Scientist: The target is ribosomal processing cysteine protease Prp: MIQVKLTKEKNKTTITARGHAQYSVKGSDIVCASFSTLLTHTVNNCTDVAVKDERGLFTAKFEDVNSIGNQTMLKAFENTVNQLAEQYGKYITVEEVSL

The starting nanobody, numbered sequentially along its chain, is: EVQLVESGGGVVQPGGSLRLSCAASGFNFLISIMSWVRQAPGKGPEWVSSIYPVTDAARYADSVKGRFTISRDNSKNTLYLQMNSLRPEDTALYYCARDKGYPGGGLYDYSSQGTLVTVSS

The predicted pose of the binder on its target:
Amino acid sequence: MIQVKLTKEKNKTTITARGHAQYSVKGSDIVCASFSTLLTHTVNNCTDVAVKDERGLFTAKFEDVNSIGNQTMLKAFENTVNQLAEQYGKYITVEEVSL
Amino acid sequence: EVQLVESGGGVVQPGGSLRLSCAASGFNFLISIMSWVRQAPGKGPEWVSSIYPVTDAARYADSVKGRFTISRDNSKNTLYLQMNSLRPEDTALYYCARDKGYPGGGLYDYSSQGTLVTVSS
């Protein structure tokens, strides 16, 4: 199961993801590939993004949340990842936190 | 500068195992799709396997499913291919590549020189 947390602060947004594809589960593979593409697409099309992977916890920090480009990409990410979690709640969950 | 350096090739009997390694530098390995490709003598390139970033989701060619395992170690910027139950038809030059394509498309912008795997009785 992929566990996604989206944390919104005044001047930054952080996306964390933990979990991995289960090798023999077909539905899991599709969801994992879709989420990986969604997150990397968002990171690659935003400015001021720091990424790290520590012990299987992937973190992306978006430091320029007020640019139109970053706002658009982050909103699209939020909408799409929530749709994935609604459709595939067995394989992916999303927690949203506003500080 | 992007660099991909593979190792681990050799000669092995049918049914044997080998593990290939590919050390990567000069790009953000954490968010890159990585692939293994092979080329048998006198043949064109054949996609073997890909691993996606973040989730480590893996895809395999039908010819290697259940026998080969792709993996990555982000702390070492290294891609691996564990090859088990090797057959003579697996004999090829194996190389690793960075894949710019979306899922389902192999669009390699950088590749290694290749390491020879020979499976013979």

Colleague: All the structures and binding outcomes we discuss are computed, not measured.

Scientist: What consequence does the binder mutation Thr55→Lys have for binding?

Colleague: Predicted binding becomes weaker. Neither design can be placed reliably on the target, so contacts can't explain why. The starting design remains the baseline.

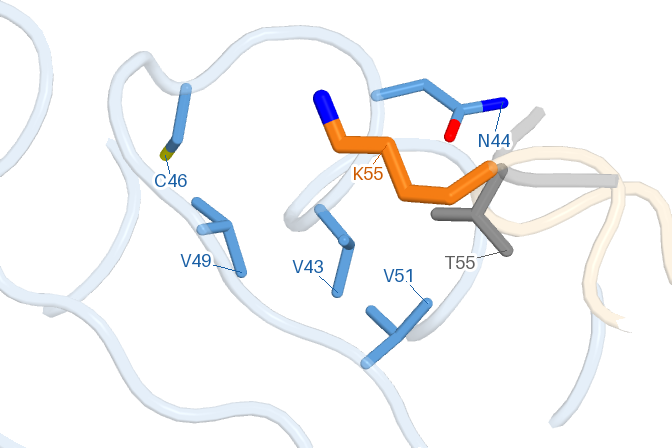
Thr55→Lys near target Val43, Asn44 and Val51, with the old binder laid onto the new pose (old side chain gray, new orange, target residues blue). Here and below, any dashes link polar atoms that lie close in one sampled model; some don't hold up in repeat predictions, and the text doesn't count them.

Scientist: Assuming the Val54→Ile variant were built, would it beat the baseline?

Colleague: Most likely, yes. The prediction now settles on a pose, with Ile54 against the target's Leu39 and Phe58. The extra carbon probably fills this hydrophobic patch better. This becomes the baseline.

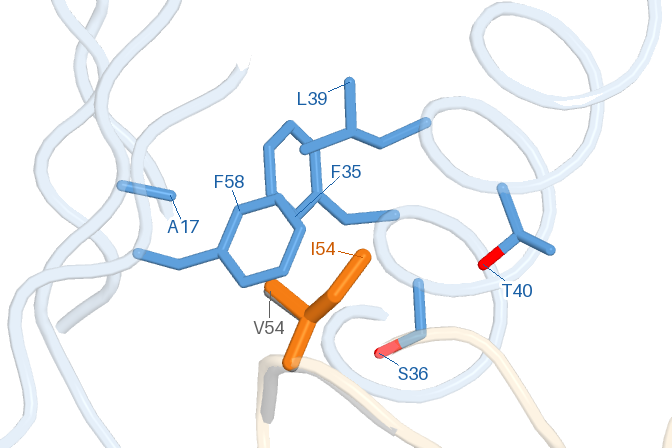
Val54→Ile beside target Phe35, Leu39 and Phe58.

Scientist: Tell me if Asn28→Arg/Asp56→Asn/Arg59→Leu compromises binding.

Colleague: It doesn't; it strengthens predicted binding. Asn28 only grazes the target's Val51, whereas the longer Arg28 hydrogen-bonds to target Asn44. Position 56 shifts from brushing target His20 to brushing Ala21 and Tyr23, and position 59 has no lasting contact either way. Binder Leu30 also gains packing against target Phe58. The new hydrogen bond may help, but this trial can't apportion credit. All three mutations carry forward.

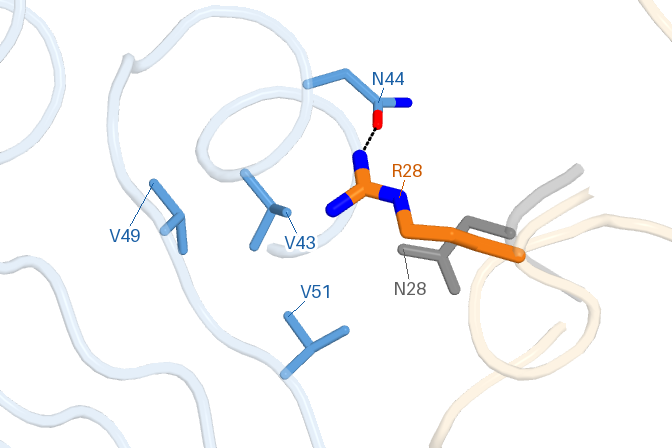
Asn28→Arg beside target Asn44 and Val51.

Scientist: Does Ile54→Tyr/Thr55→Val do anything to binding at all?

Colleague: Yes, it greatly weakens predicted binding, and the pose becomes uncertain. In the baseline, Ile54 nestles against target Phe35, Leu39 and Phe58. Thr55 touches target Ile2 and Cys32 and hydrogen-bonds to Ser36 and the backbones of Ala21 and Cys32. Tyrosine may be too bulky, and valine lacks threonine's hydroxyl; either could be responsible. Neither is kept.

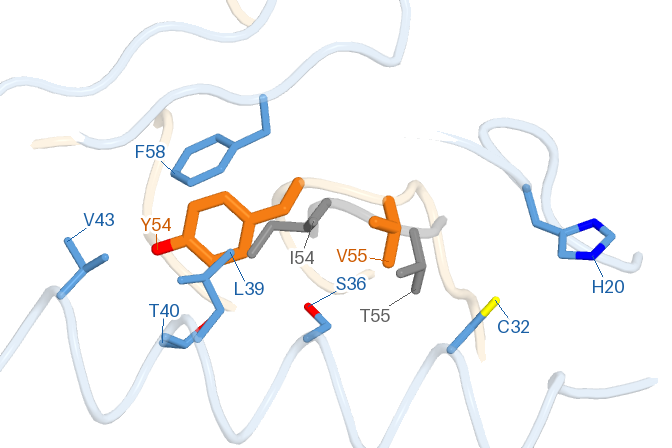
Ile54→Tyr/Thr55→Val near target Cys32, Ser36, Leu39 and Phe58.

Scientist: Any binding penalty from Leu30→Ile/Tyr102→Phe?

Colleague: None; it's a predicted bonus. Ile30 keeps leucine's contacts with target Val51, Lys52 and Phe58 and adds Asp53. Phe102 rests on Thr37 in the target's helix, where the baseline's tyrosine has no stable contact. A better fit on the strands, a less polar ring, or both may help. Both join the baseline.

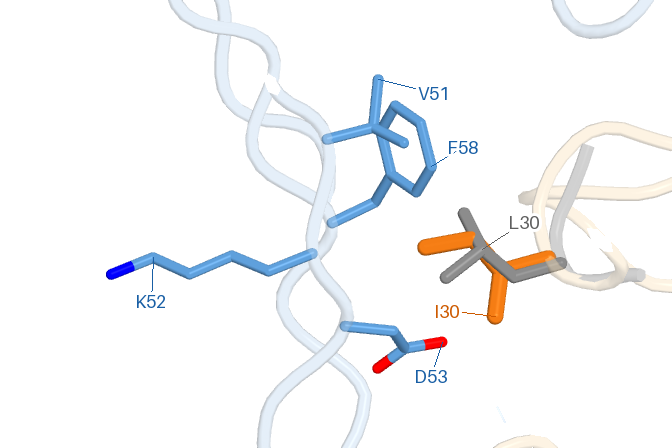
Leu30→Ile beside target Val51, Lys52, Asp53 and Phe58.

Scientist: What does Ile54→Arg mean for binding?

Colleague: Binding is expected to become far weaker. Isoleucine's packing against target Phe35, Leu39 and Phe58 gives way to an unresolved pose. Burying a long, charged side chain among those nonpolar residues is probably too costly. Ile54 stays.

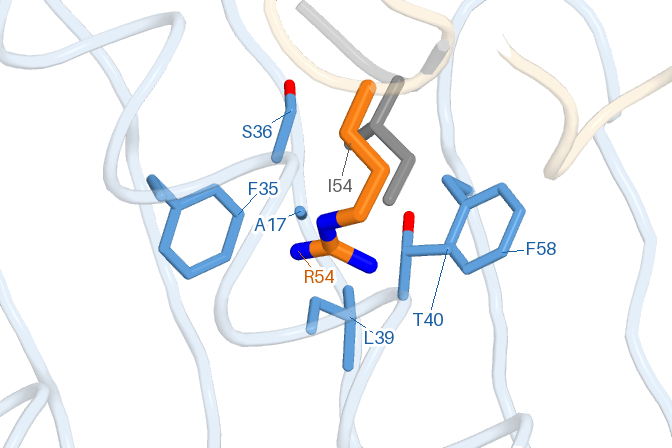
Ile54→Arg, with the variant laid onto the earlier design's pose, near target Phe35, Leu39 and Phe58.

Scientist: If the Ile51→Val variant were built, would it bind better than the baseline?

Colleague: Probably not; they're predicted to be about even. Neither side chain at binder position 51 makes steady contact with the target, which may be why losing a carbon matters little. The baseline keeps Ile51.

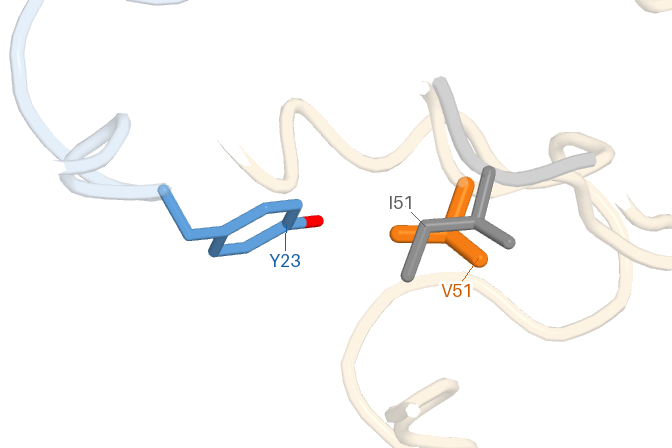
Ile51→Val with target Tyr23.

Scientist: Tell me whether Ile54→Leu/Thr55→Ile compromises binding.

Colleague: Yes, predicted binding is severely compromised, and no reliable pose remains. Leucine is about as hydrophobic as isoleucine but branches differently, so it may fit target Phe35, Leu39 and Phe58 less well. Ile55 adds bulk and removes the hydroxyl where threonine hydrogen-bonds to target Cys32 and Ser36. The two effects can't be separated, and both mutations are dropped.

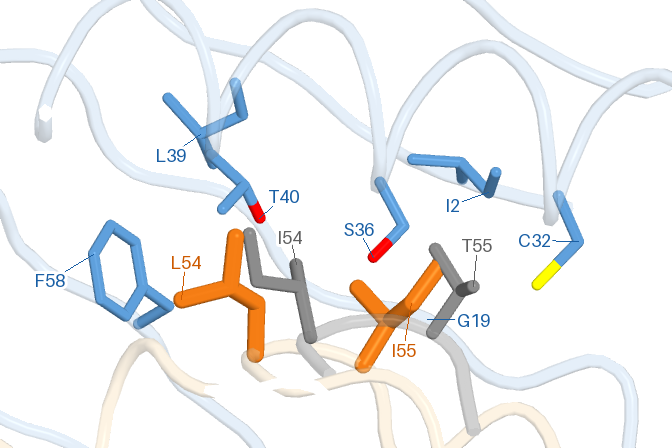
Ile54→Leu/Thr55→Ile near target Cys32, Ser36, Leu39 and Phe58.

Scientist: Does Ile30→Asn/Pro53→Ala/Leu59→Met affect binding at all?

Colleague: Yes, it sharply weakens modelled binding. Asn30 retains target Asp53 but loses Val51, Lys52 and Phe58. Ala53 preserves proline's backbone hydrogen bond to target Ser36, and position 59 still makes no lasting contact. Lost hydrophobic packing is a plausible cause, though removing proline may also loosen the binder's loop. The baseline stands.

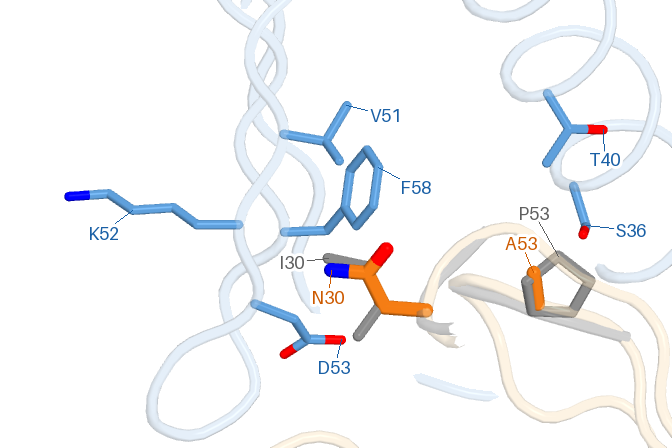
Ile30→Asn/Pro53→Ala near target Ser36, Val51, Asp53 and Phe58.

Scientist: Is there a binding penalty from Arg28→Met/Pro53→Asn?

Colleague: Yes, a large predicted penalty. In the baseline, Arg28 hydrogen-bonds to target Asn44 and the backbone of Pro53 to target Ser36, but the variant has no dependable placement. Methionine can't donate arginine's hydrogen bond, and asparagine lacks the ring with which proline restrains the backbone. Either loss could matter, and neither mutation carries forward.

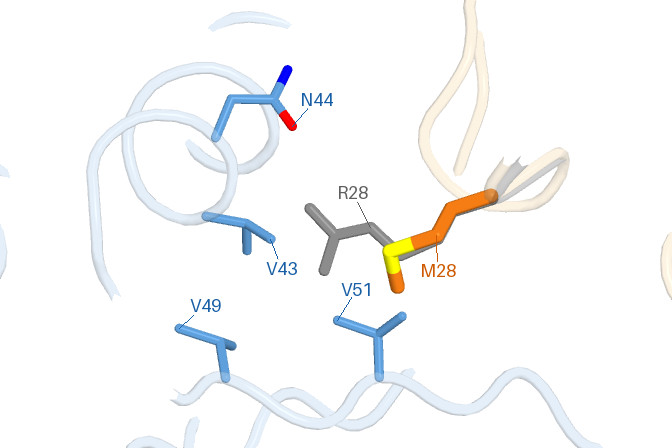
Arg28→Met near target Val43, Asn44 and Val51.

Scientist: What consequence does Ile30→Tyr have for binding?

Colleague: Computed binding becomes much weaker. Tyr30 touches target Val51 and hydrogen-bonds to its backbone, but gives up Lys52, Asp53 and Phe58. Binder Ile54 also loses target Phe35, and binder Asn74 stops packing against target Asp53. The large ring seems to disturb more packing than a new hydrogen bond can repay. Ile30 stays.

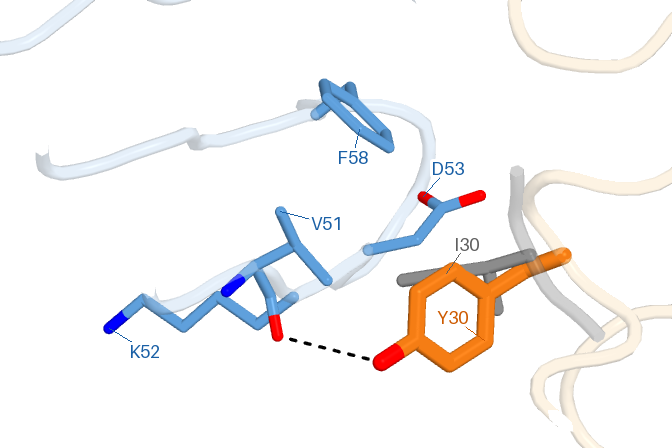
Ile30→Tyr beside target Val51, Lys52, Asp53 and Phe58.

Scientist: Supposing the Asn56→Met variant were made, would it outdo the baseline?

Colleague: Probably not; their predicted binding is about level. Asn56 just skims target Gln22, while Met56 lies against target His20. Both are loop residues, probably at the rim of the interface, where an added contact may be worth little. The baseline retains Asn56.

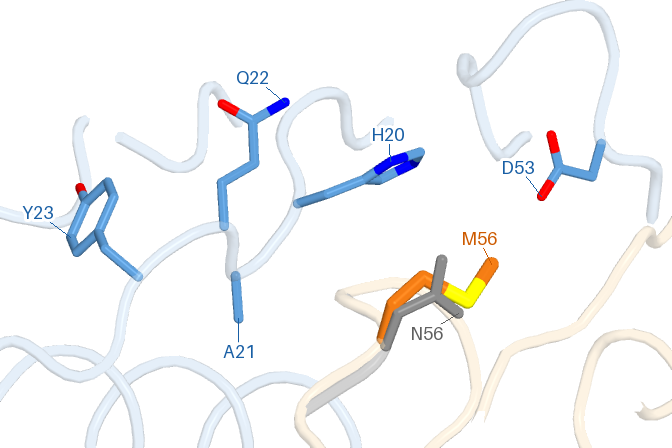
Asn56→Met near target His20, Ala21, Gln22 and Tyr23.

Scientist: Tell me if Thr55→Asn compromises binding.

Colleague: Yes, modelled binding is compromised. Asn55 still touches target Cys32 and hydrogen-bonds to its backbone, but it trades target Ile2 for His20 and loses the hydrogen bonds to Ser36. Binder Ala57 also comes away from target Cys32 and Ala33. Being polar is apparently not enough here: threonine's short, branched shape seems to hold its hydroxyl where the helix can use it. Thr55 remains.

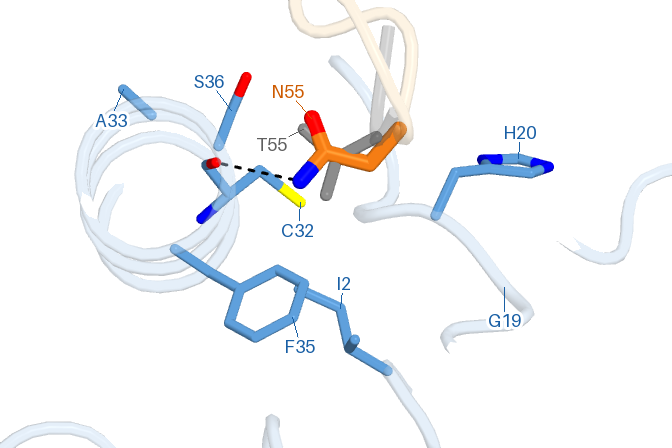
Thr55→Asn among target Ile2, His20, Cys32 and Ser36.

Scientist: Does Arg28→Asn/Ala57→Tyr/Lys100→Arg make any difference to binding?

Colleague: Yes, it weakens predicted binding. Asn28 loses the hydrogen bond to target Asn44 and merely brushes Val51. Tyr57 keeps alanine's contacts with target Cys32 and Ala33 and adds Asp29, while position 100 has no lasting contact with either side chain. Binder Thr55 also loses its backbone hydrogen bond to target Ser36. The shorter reach at 28 may be responsible, or the tyrosine may nudge its loop out of place. None of the three is kept.

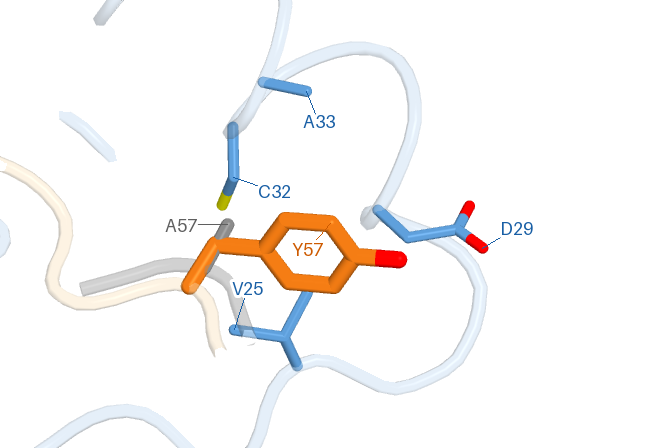
Ala57→Tyr beside target Asp29, Cys32 and Ala33.

Scientist: Any cost to binding from Arg28→Asn/Phe102→Tyr?

Colleague: Yes, there is a predicted cost. Position 28 again exchanges its hydrogen bond to target Asn44 for a glancing touch on Val51. Tyr102 rests on target Thr37 here, as phenylalanine does, so either ring can make that contact. This points toward the loss of arginine, although an effect of the added hydroxyl can't be excluded. The baseline is unchanged.

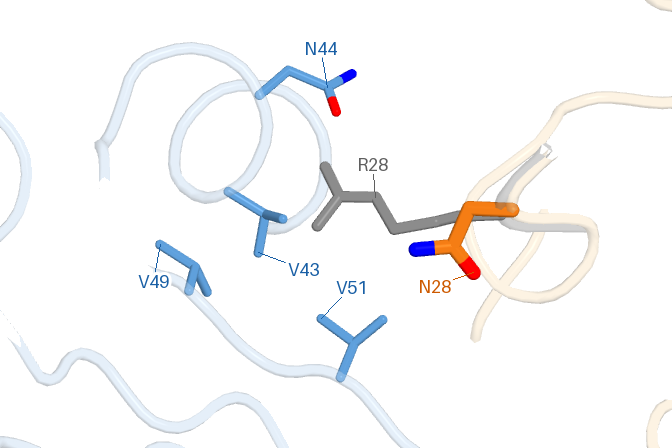
Arg28→Asn near target Val43, Asn44 and Val51.

Scientist: What happens to binding with Ile31→Val/Pro53→Met/Ala58→Gln?

Colleague: It is expected to become far weaker. Val31 keeps isoleucine's contacts with target Val43 and Phe58 and adds Thr40 and Val51. Met53 loses the backbone hydrogen bond to target Ser36 and only grazes target Asp53. Gln58 brushes target Asp29, whereas alanine has no stable partner.

The changes spread further. Binder Ile54 trades target Phe35 for Thr40, binder Thr55 picks up Phe35, and binder Arg72 forms a salt bridge with target Asp53. Meanwhile, binder Asn74 and Phe102 lose their packing against target Asp53 and Thr37, respectively. The binder seems to shift into a poorer fit despite the new contacts, perhaps because proline no longer shapes the loop, though no single mutation can be blamed. All three are dropped.

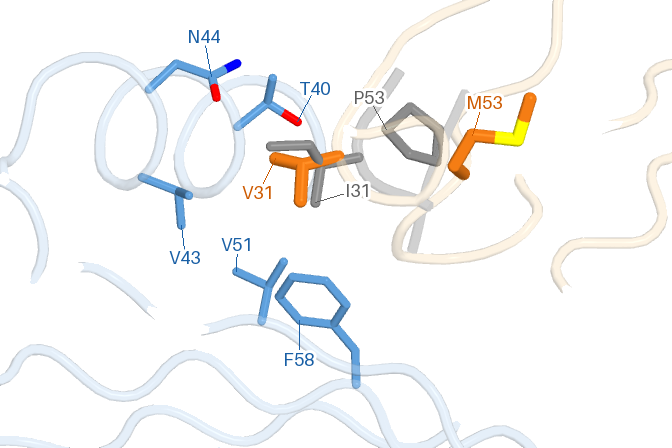
Ile31→Val/Pro53→Met near target Thr40, Val43, Val51 and Phe58.

Scientist: Assuming the Ala58→Thr variant were built, would it beat the baseline?

Colleague: Probably not; they come out about even in the predictions. Neither alanine nor threonine at binder position 58 engages the target consistently, so a modest change in size and polarity probably has little to act on. Ala58 stays.

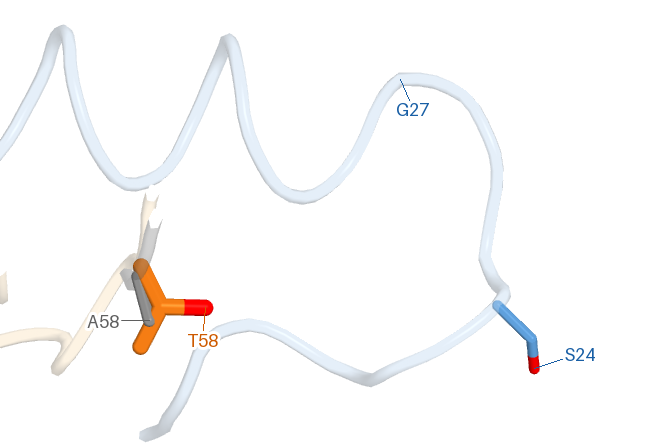
Ala58→Thr with target Ser24 and Gly27.

Scientist: Tell me whether Arg28→Pro/Ile30→Leu compromises binding.

Colleague: Yes, predicted binding suffers. Pro28 has no lasting contact to replace arginine's hydrogen bond to target Asn44. Leu30 still lies against target Val51, Lys52 and Phe58 but no longer reaches Asp53. Each mutation removes a contact, so both may contribute. Neither is kept.

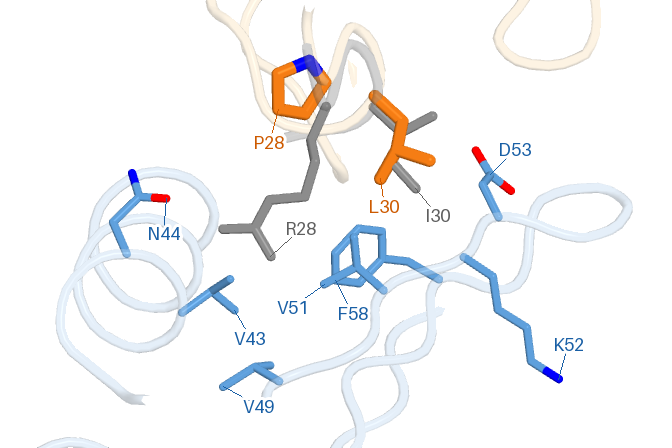
Arg28→Pro/Ile30→Leu near target Asn44, Val51, Asp53 and Phe58.

Scientist: Which design comes out best overall?

Colleague: The one carrying Asn28→Arg/Leu30→Ile/Val54→Ile/Asp56→Asn/Arg59→Leu/Tyr102→Phe. It is predicted to bind far better than the starting design, with moderate confidence in the modelled interface. Its sequence is: EVQLVESGGGVVQPGGSLRLSCAASGFRFIISIMSWVRQAPGKGPEWVSSIYPITNAALYADSVKGRFTISRDNSKNTLYLQMNSLRPEDTALYYCARDKGFPGGGLYDYSSQGTLVTVSS

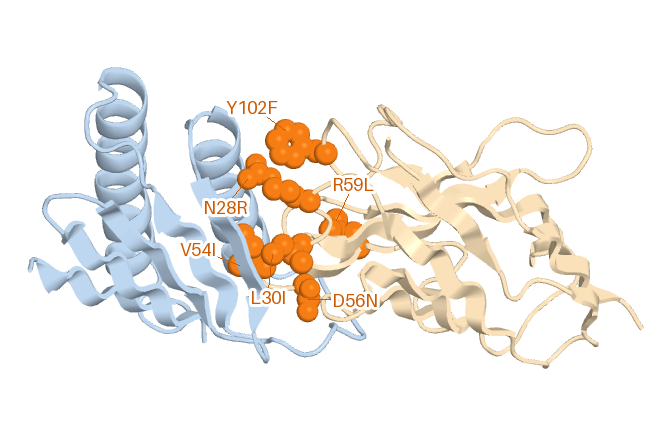
The whole final complex, with the target pale blue, the binder pale orange and the side chains that differ from the start as orange spheres.

Scientist: So what does this target want from a binder?

Colleague: The predictions favor a closely fitted loop against the target's helix. At its center, binder Ile54 supplies a branched hydrophobic side chain for target Phe35, Leu39 and Phe58, and binder Thr55 supplies a small one bearing a hydroxyl for target Ser36 and the Cys32 backbone. Binder Tyr52, Pro53 and Ala57 flank them on the same helix.

On the target's strands, they favor isoleucine at binder position 30, supported by binder Ile31 against target Phe58 and binder Asn74 against target Asp53. A long hydrogen-bond donor at 28, arginine, reaches target Asn44, and phenylalanine at 102 covers target Thr37, though neither position is ever changed alone.

They disfavor arginine at 54, tyrosine at 30, and lysine or asparagine at 55. Combinations that remove Pro53 or Arg28, or replace Ile54 and Thr55 together, also fall short. The single mutations at 51, 56 and 58 make little difference. Above all, the predictions favor preserving the central packing and the hydrogen bonds to target Ser36 over adding contacts at their expense.